# Substitutions in a minibinder against an alphaproteobacterial tail assembly chaperone

An aspartate marks this site on the tail assembly chaperone from Alphaproteobacteria: it projects from a helix and hydrogen bonds to the backbone of a 63-residue minibinder. Around it lie nonpolar side chains, several arginines and an acidic loop. All structures here are computed rather than measured, and each verdict on binding is a prediction drawn from the modeled interface.

Target sequence: MDLSDILADAQDQDRGREFELADPVTGKPTGIKLRIAGPDSATQNRARLRLSDDLAEAADPDGRVPADARERLRLECLAACVLGWEIEEDGKPIPFSQANVVRLLKSAAWVQAQVDDFASNRSAFRGR

Starting binder sequence: GKTYRQLAQELFPLFDAEHAAVVAALRAQGTGEGERRVRNFGFFGLFVERFQELLIQFRADNR

Predicted starting complex, target first:
């Protein structure tokens, strides 16, 4: 492995991988597909830096961040890892936007958990 | 000293390593429960908690 392989891997992670949400009870695919940037991507690095800055800005003088701000900032960071999607509401496509990704993540804890697990899993982004 | 942002960036690899160790430990339990716990623990939740801890300590040290 040389430097060009390392650079290509990071760039590939920044293009993302398709991830399909699974029903948390049955394990079956839902048809809801997200494109997610990998842990070594520029996208995720920027999201992590923004999260740290936003936490510092939201904190009180002692450094404590209110629980609602911690939750909001966590979800915004997780949403920033999503590059695109294929999802419907009442049979119609939902446009991709940061606000709509946050709405999806807020809809259920199992959605957040699956997206988090995939976005943080380096082995899922190994090239083939 | 280092700024808060410099300290935070230095900790990214440590957060990755801590999360990876937790994931490996849970998967080594050899059950589907281990995999479910990995999903529920959450990397970005860990990230937020560790950054708040860093921020608290940083401000205490620089008052």
């Amino acid at each position: 492995m040389d430097l060009s392989d390392i650079l290509a891997d990071a760039q590939d992670q920044d293009r993302g991988r398709e991830f399909e949400l699974a029903d948390p009870v049955t394990g079956k695919p839902t048809g809801i597909k997200l494109r997610i940037a990998g842990p070594d991507s520029a996208t995720q690095n920027r999201a992590r830096l923004r999260l740290s800055d936003d936490l510092a800005e939201a904190a009180d003088p002692d450094g404590r961040v209110p629980a609602d701000a911690r939750e909001r900032l966590r979800l915004e960071c997780l949403a920033a890892c999503v590059l695109g999607w294929e999802i419907e509401e009442d049979g119609k496509p939902i446009p991709f936007s940061q606000a709509n990704v946050v709405r999806l993540l807020k809809s259920a804890a199992w959605v957040q958990a699956q997206v988090d697990d995939f976005a943080s899993n380096r082995s899922a982004f190994r090239g083939r | 000293g280092k700024t808060y942002r410099q300290l935070a960036q230095e900790l990214f690899p440590l957060f990755d390593a801590e999360h990876a160790a937790v994931v490996a430990a849970l998967r080594a339990q050899g059950t589907g429960e281990g995999e479910r716990r990995v999903r529920n623990f959450g990397f970005f939740g860990l990230f937020v908690e560790r950054f708040q801890e860093l921020l608290i300590q940083f401000r205490a040290d620089n008052r």

The starting binder meets the target mainly through helices 1 and 3. Each mutant adds one substitution to the running best, initially the starting design, and is compared with it.

## F43Y

F43Y leaves predicted binding unchanged and is not kept. On binder helix 3, F43 rests against target R48 and S120, and its backbone hydrogen bonds to target D116. Tyrosine preserves the S120 and D116 contacts but gives up R48. Elsewhere, binder D16 loses its salt bridge to target R48, while binder Y4 gains a hydrogen bond to target D53.

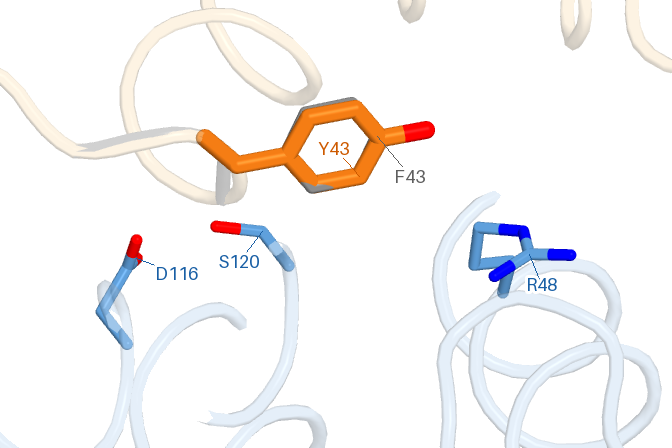
F43Y beside target R48, D116 and S120, with the old side chain in gray, the new one in orange and target residues in blue. Dashes in these pictures mark polar contacts in a single prediction; some don't hold up in repeat predictions, and the text doesn't count them.

## Q9E

Q9E, on binder helix 1, is predicted to be harmless but offers no gain, so Q9 stays. Glutamine and glutamate both lie against target L49, suggesting that their shared shape matters more here than charge.

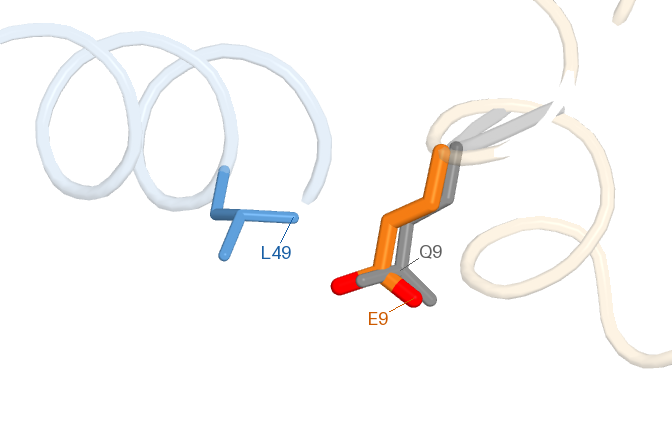
Q9E next to target L49.

## R27E

The calculation is indifferent to R27E, and the running best stands. R27, on binder helix 1, only grazes target D117, and glutamate makes no lasting target contact. This peripheral position may explain why a charge reversal is tolerated.

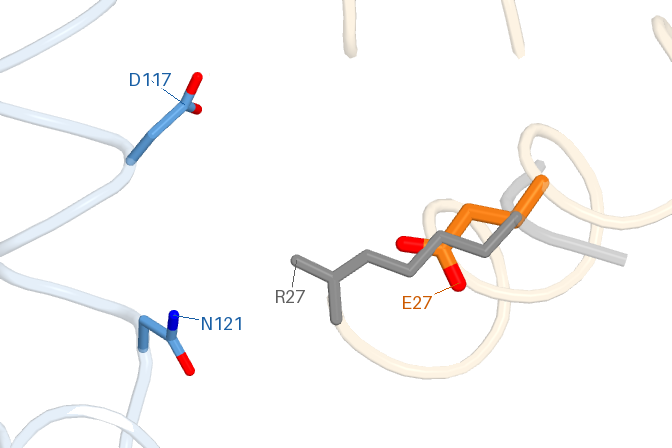
R27E with target D117 and N121.

## F51Y

The F51Y mutant is about as likely to bind as the running best, by the model, and is set aside. On binder helix 3, either ring lies against target S52 and L55. The tyrosine hydroxyl adds a hydrogen bond to the S52 backbone, which may only repay the cost of removing that group from water.

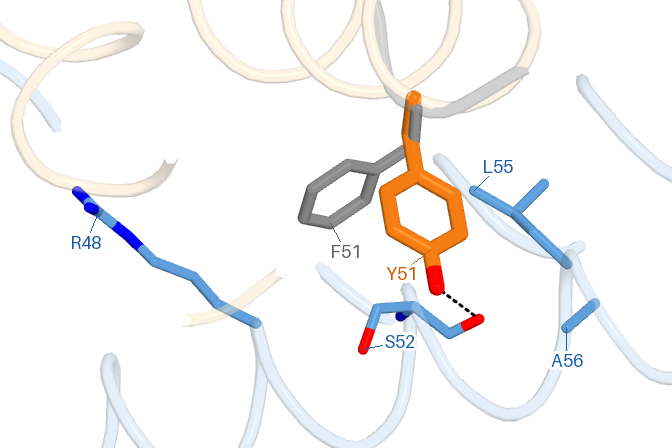
F51Y with target R48, S52, L55 and A56.

## R63N

Predicted binding is unchanged by R63N, which is not carried forward. The binder's terminal arginine forms a salt bridge with target D62 and a hydrogen bond to the backbone of target P61, whereas asparagine holds no steady contact. Polar bonds at a chain end compete with water and mobility, so these probably contribute little.

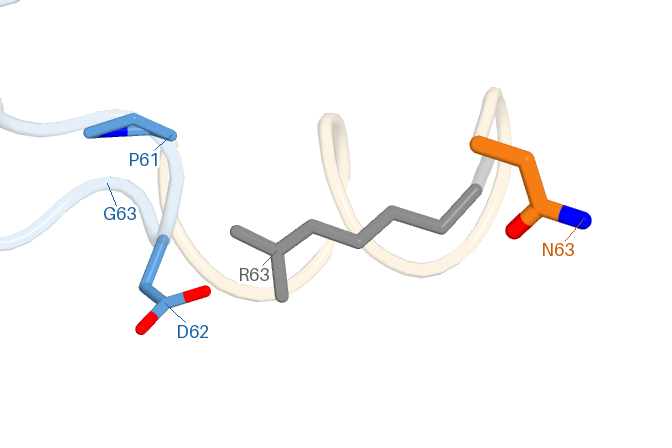
R63N near target P61, D62 and G63.

## G42S

G42S improves predicted binding and becomes part of the running best. The glycine, in the binder loop just before helix 3, scarcely reaches target D116, but serine hydrogen bonds to it. Because the backbone of binder F43 and F44 already engages that aspartate, the small hydroxyl plausibly completes a set of well-positioned donors around it.

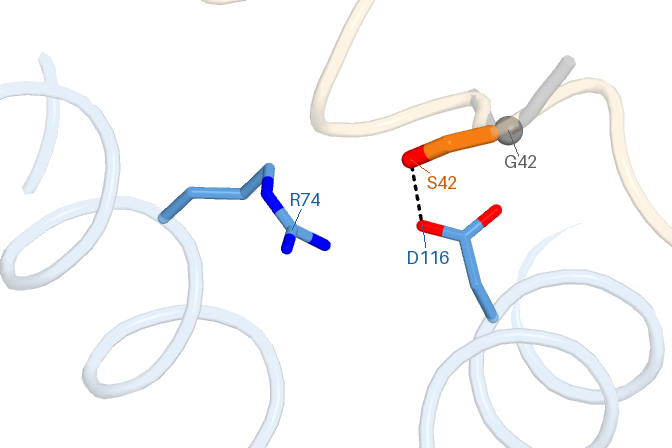
G42S with target R74 and D116.

## S42K

The S42K mutant is predicted to bind more weakly, so serine stays. Lysine loses the hydrogen bond to target D116 and merely brushes that residue and target R74, A109, Q112 and A113. Binder D16 and F44 also lose packing against target R122 and Q44, respectively. A long, positive side chain seems a poor replacement for a short donor in this loop, even beside an aspartate, perhaps partly because R74 is near.

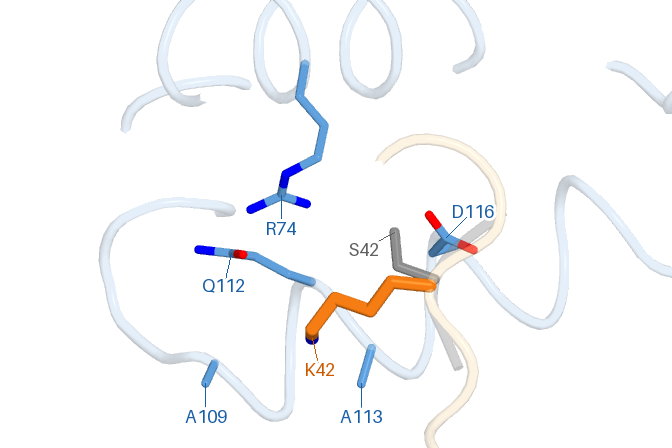
S42K among target R74, A109, Q112, A113 and D116.

## F44L

F44L is disfavored by the calculation and is dropped. F44, early in binder helix 3, sits among target Q44, R74, C77, L78 and C81. Leucine keeps the backbone hydrogen bond to target D116 and much of the packing, but no longer reaches target Q44 or C81. The smaller side chain appears to underfill this largely nonpolar pocket.

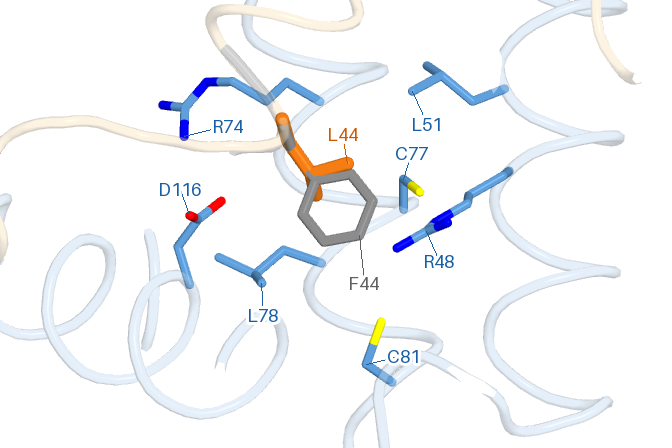
F44L with target R74, C77, L78, C81 and D116.

## F43D

F43D sharply reduces predicted binding, and phenylalanine is retained. Aspartate keeps the backbone bond to target D116 and adds a hydrogen bond to target S120, but it loses the ring's contact with target R48 and puts a negative charge close to D116. Binder D16 also loses its salt bridge to target R122, although binder R27 gains one to target D117. Since tyrosine gives up the R48 contact at no predicted cost, charge repulsion is the likelier cause.

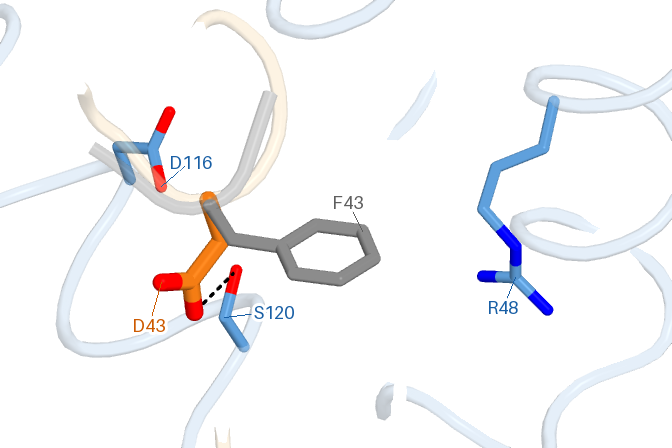
F43D beside target R48, D116 and S120.

## F12Q

By the model, the F12Q mutant is far less likely to bind, and it is discarded. F12, on binder helix 1, covers target R48 and L49. Glutamine trades this packing for a hydrogen bond to R48, and the salt bridge from binder D16 to R48 disappears, along with some packing elsewhere. A broad nonpolar face apparently suits the arginine and its neighboring leucine much better than an amide does.

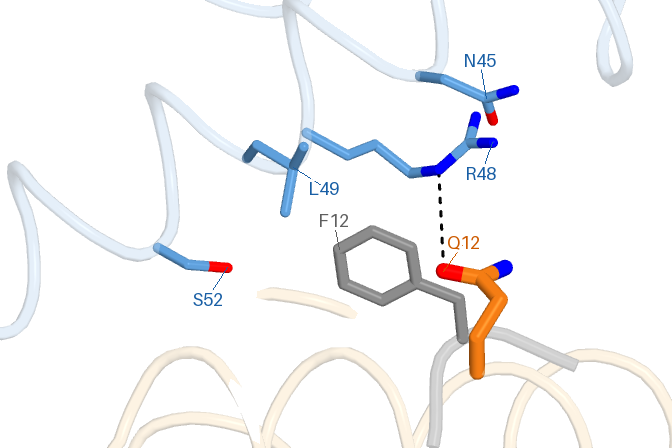
F12Q with target N45, R48, L49 and S52.

## F47L

The calculation favors F47L, and this mutant becomes the running best. On binder helix 3, leucine touches target R48 and L51, just as phenylalanine does. The differences lie elsewhere: binder F44 gains packing against target D116 and A119, and binder Y4 against target S52, while binder V48 and Q52 lose it against target L55 and R64, respectively. The smaller residue may let its neighbors settle better, though its own contacts do not explain the gain.

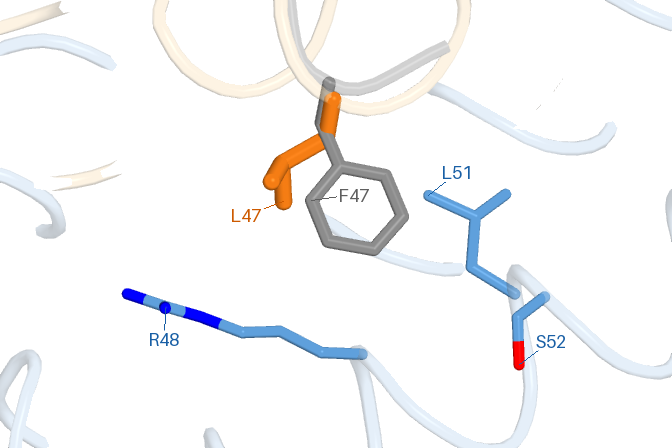
F47L against target R48, L51 and S52.

## L55M

L55M, on binder helix 3, makes no appreciable difference to predicted binding and is not adopted. Methionine lies against target A56 and G63, as leucine does, and binder V48 and Q52 recover their packing against target L55 and R64. Either nonpolar side chain seems adequate.

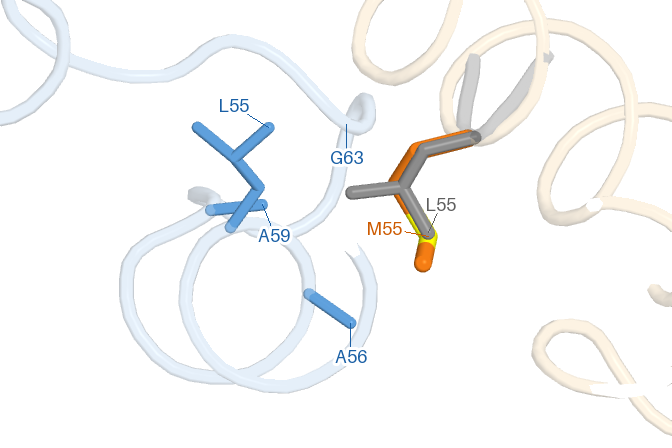
Binder L55M with target L55, A56, A59 and G63.

## R59L

R59L is predicted to be neutral, leaving the running best as it is. Late in binder helix 3, arginine hydrogen bonds to the backbone of target A56 and D60, while leucine only skims the target loop from D60 to G63. Binder V48 regains contact with target L55. The arginine's bonds appear to bring little net benefit.

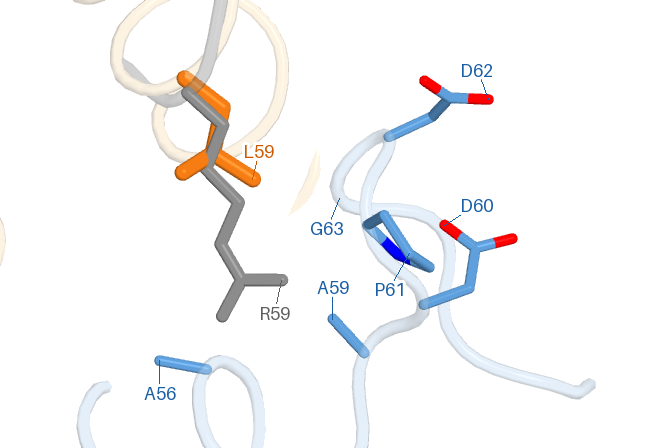
R59L near target A56 and the loop from A59 to G63.

## Y4F

The Y4F mutant is predicted to bind more tightly and takes over as the running best. Both rings, near the start of binder helix 1, rest on target S52 and A56. With the hydroxyl gone, binder Q52 gains a hydrogen bond to the backbone of target G63 and packing against target R64 and V65. The benefit may therefore be indirect, through closer seating of helix 3 on the target loop.

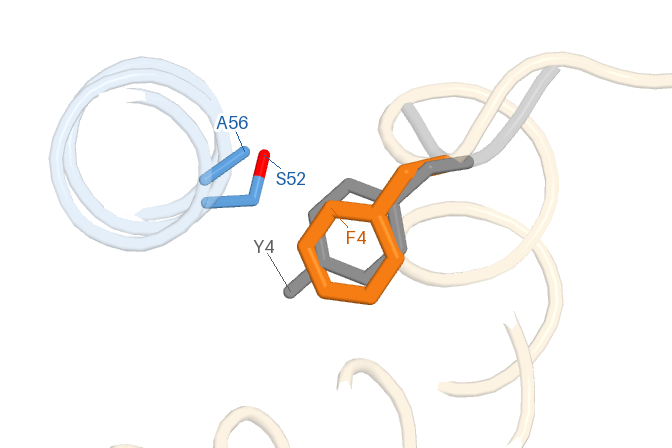
Y4F beside target S52 and A56.

## F51L

F51L is neither favored nor disfavored by the calculation, so F51 remains. Leucine holds on to target L51 and L55 but loses the ring's contact with target S52. Taken with F51Y, this suggests that hydrophobic bulk serves here whether or not it is aromatic.

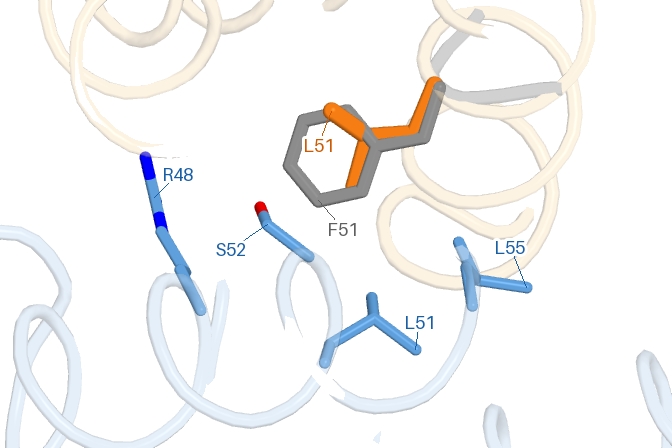
Binder F51L with target R48, L51, S52 and L55.

## L55S

L55S in the binder is predicted to be harmful and is rejected. Serine stays against target G63 and hydrogen bonds to its backbone, but loses leucine's contact with target A56. Binder Q52 gives up its own bond to G63 and its packing on target V65, gaining a hydrogen bond to target R70. Given that methionine is tolerated, the loss of nonpolar bulk is the probable cause.

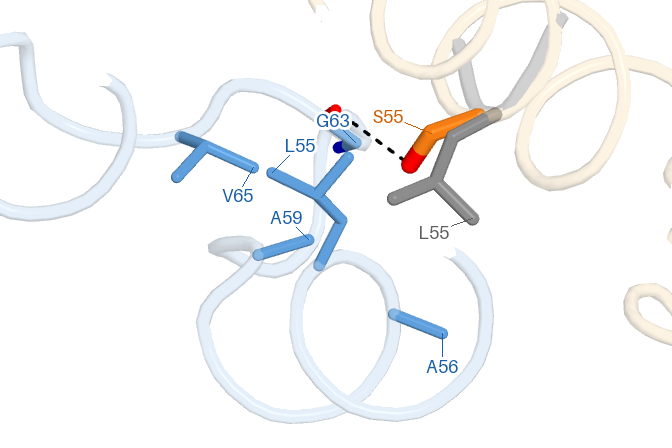
Binder L55S with target A56, G63 and V65.

## I56V

With I56V, predicted binding stays about the same, and isoleucine is kept. Both side chains on binder helix 3 contact target G63 and R64, so the extra carbon seems dispensable. Binder R63 loses its salt bridge to target D62, again without evident cost.

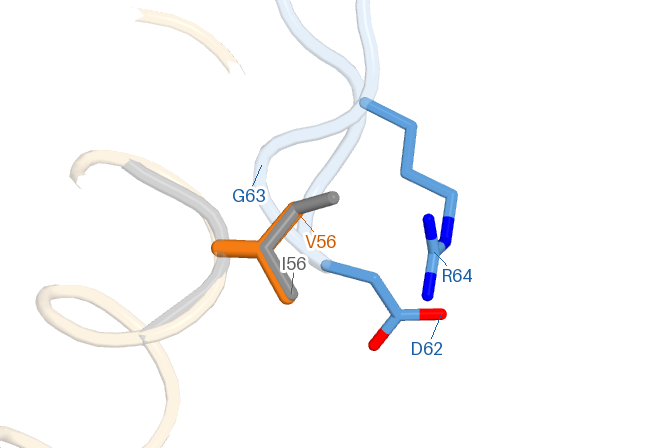
I56V near target D62, G63 and R64.

## F44Q

Predicted binding is reduced by F44Q, which is not kept. In the running best, binder F44 contacts target Q44, C77, L78, C81, D116 and A119. Glutamine retains only L78 and loses the backbone hydrogen bond to D116. Binder D16 and F43 also lose contacts with target R48, and binder F12 with target L49, although binder R27 gains a salt bridge to target D117. As with leucine, the pocket seems to miss the large nonpolar ring.

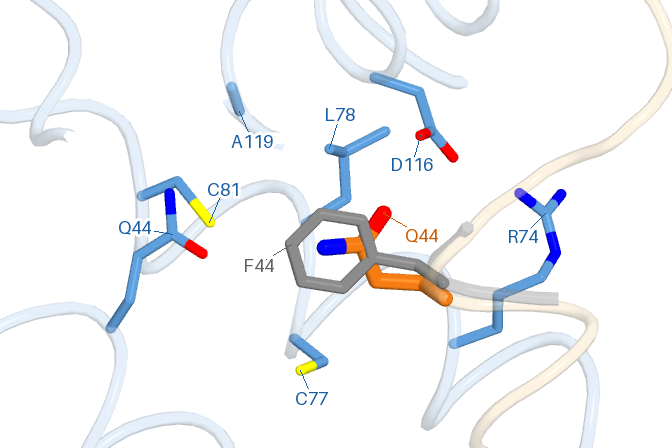
Binder F44Q among target Q44, C77, L78, C81, D116 and A119.

## V38A

V38A is predicted to be helpful and is carried forward. On binder helix 2, valine and alanine alike make only glancing contact with target D117, and binder F44 loses its packing against target A119. The contacts do not account for the improvement.

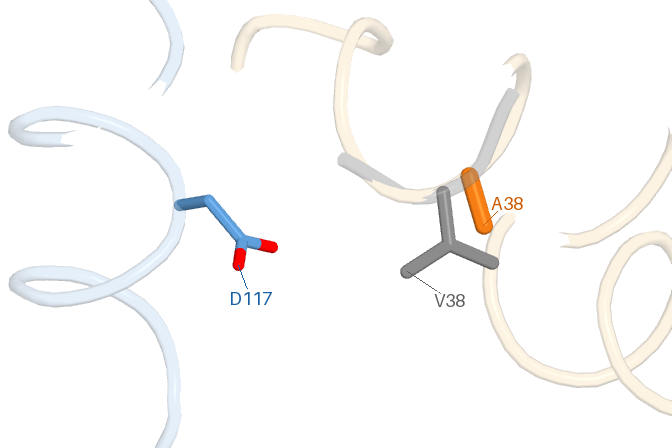
V38A next to target D117.

## Y4F, V38A, G42S and F47L together

The best design of the series carries Y4F, V38A, G42S and F47L. By the model it is far more likely to bind than the starting design, and its interface is predicted with confidence.

Final binder sequence: GKTFRQLAQELFPLFDAEHAAVVAALRAQGTGEGERRARNFSFFGLLVERFQELLIQFRADNR

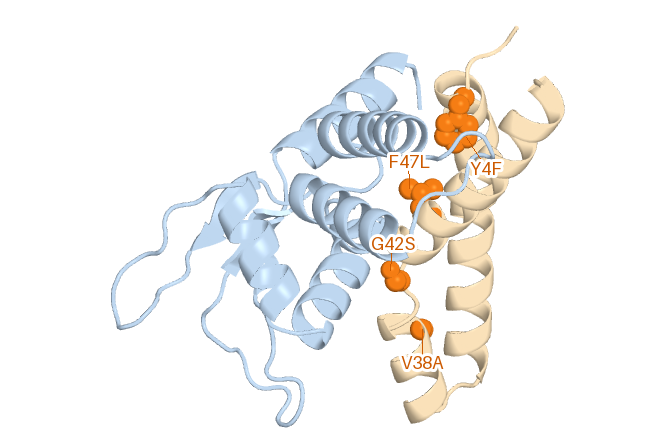
The whole final complex, with the target in pale blue, the binder in pale orange and side chains that differ from the start as orange spheres.

## What the predictions favor

The predictions favor a binder that surrounds target D116 with hydrogen bond donors, from a serine at binder position 42 and the backbone of positions 43 and 44. They prefer phenylalanine at 44, in the pocket lined by target C77, L78 and C81, and accept phenylalanine or tyrosine at 43. On helix 1 they favor phenylalanine at 12, against target R48, and at 4, against target S52.

Along binder helix 3, the model prefers leucine to phenylalanine at 47. It accepts phenylalanine, tyrosine or leucine at 51, leucine or methionine at 55, and isoleucine or valine at 56. Alanine is favored over valine at 38 on helix 2, for no clear reason. Binder positions 9, 27, 59 and 63 each tolerate the charge change tried there.

The calculation argues most strongly against a negative charge at binder position 43, beside target D116, and against glutamine in place of the ring at 12. It also disfavors lysine at 42, a smaller or polar side chain at 44, and serine at 55. At positions 12, 43 and 55, a new hydrogen bond is not predicted to make up for replacing a large nonpolar side chain with a polar one.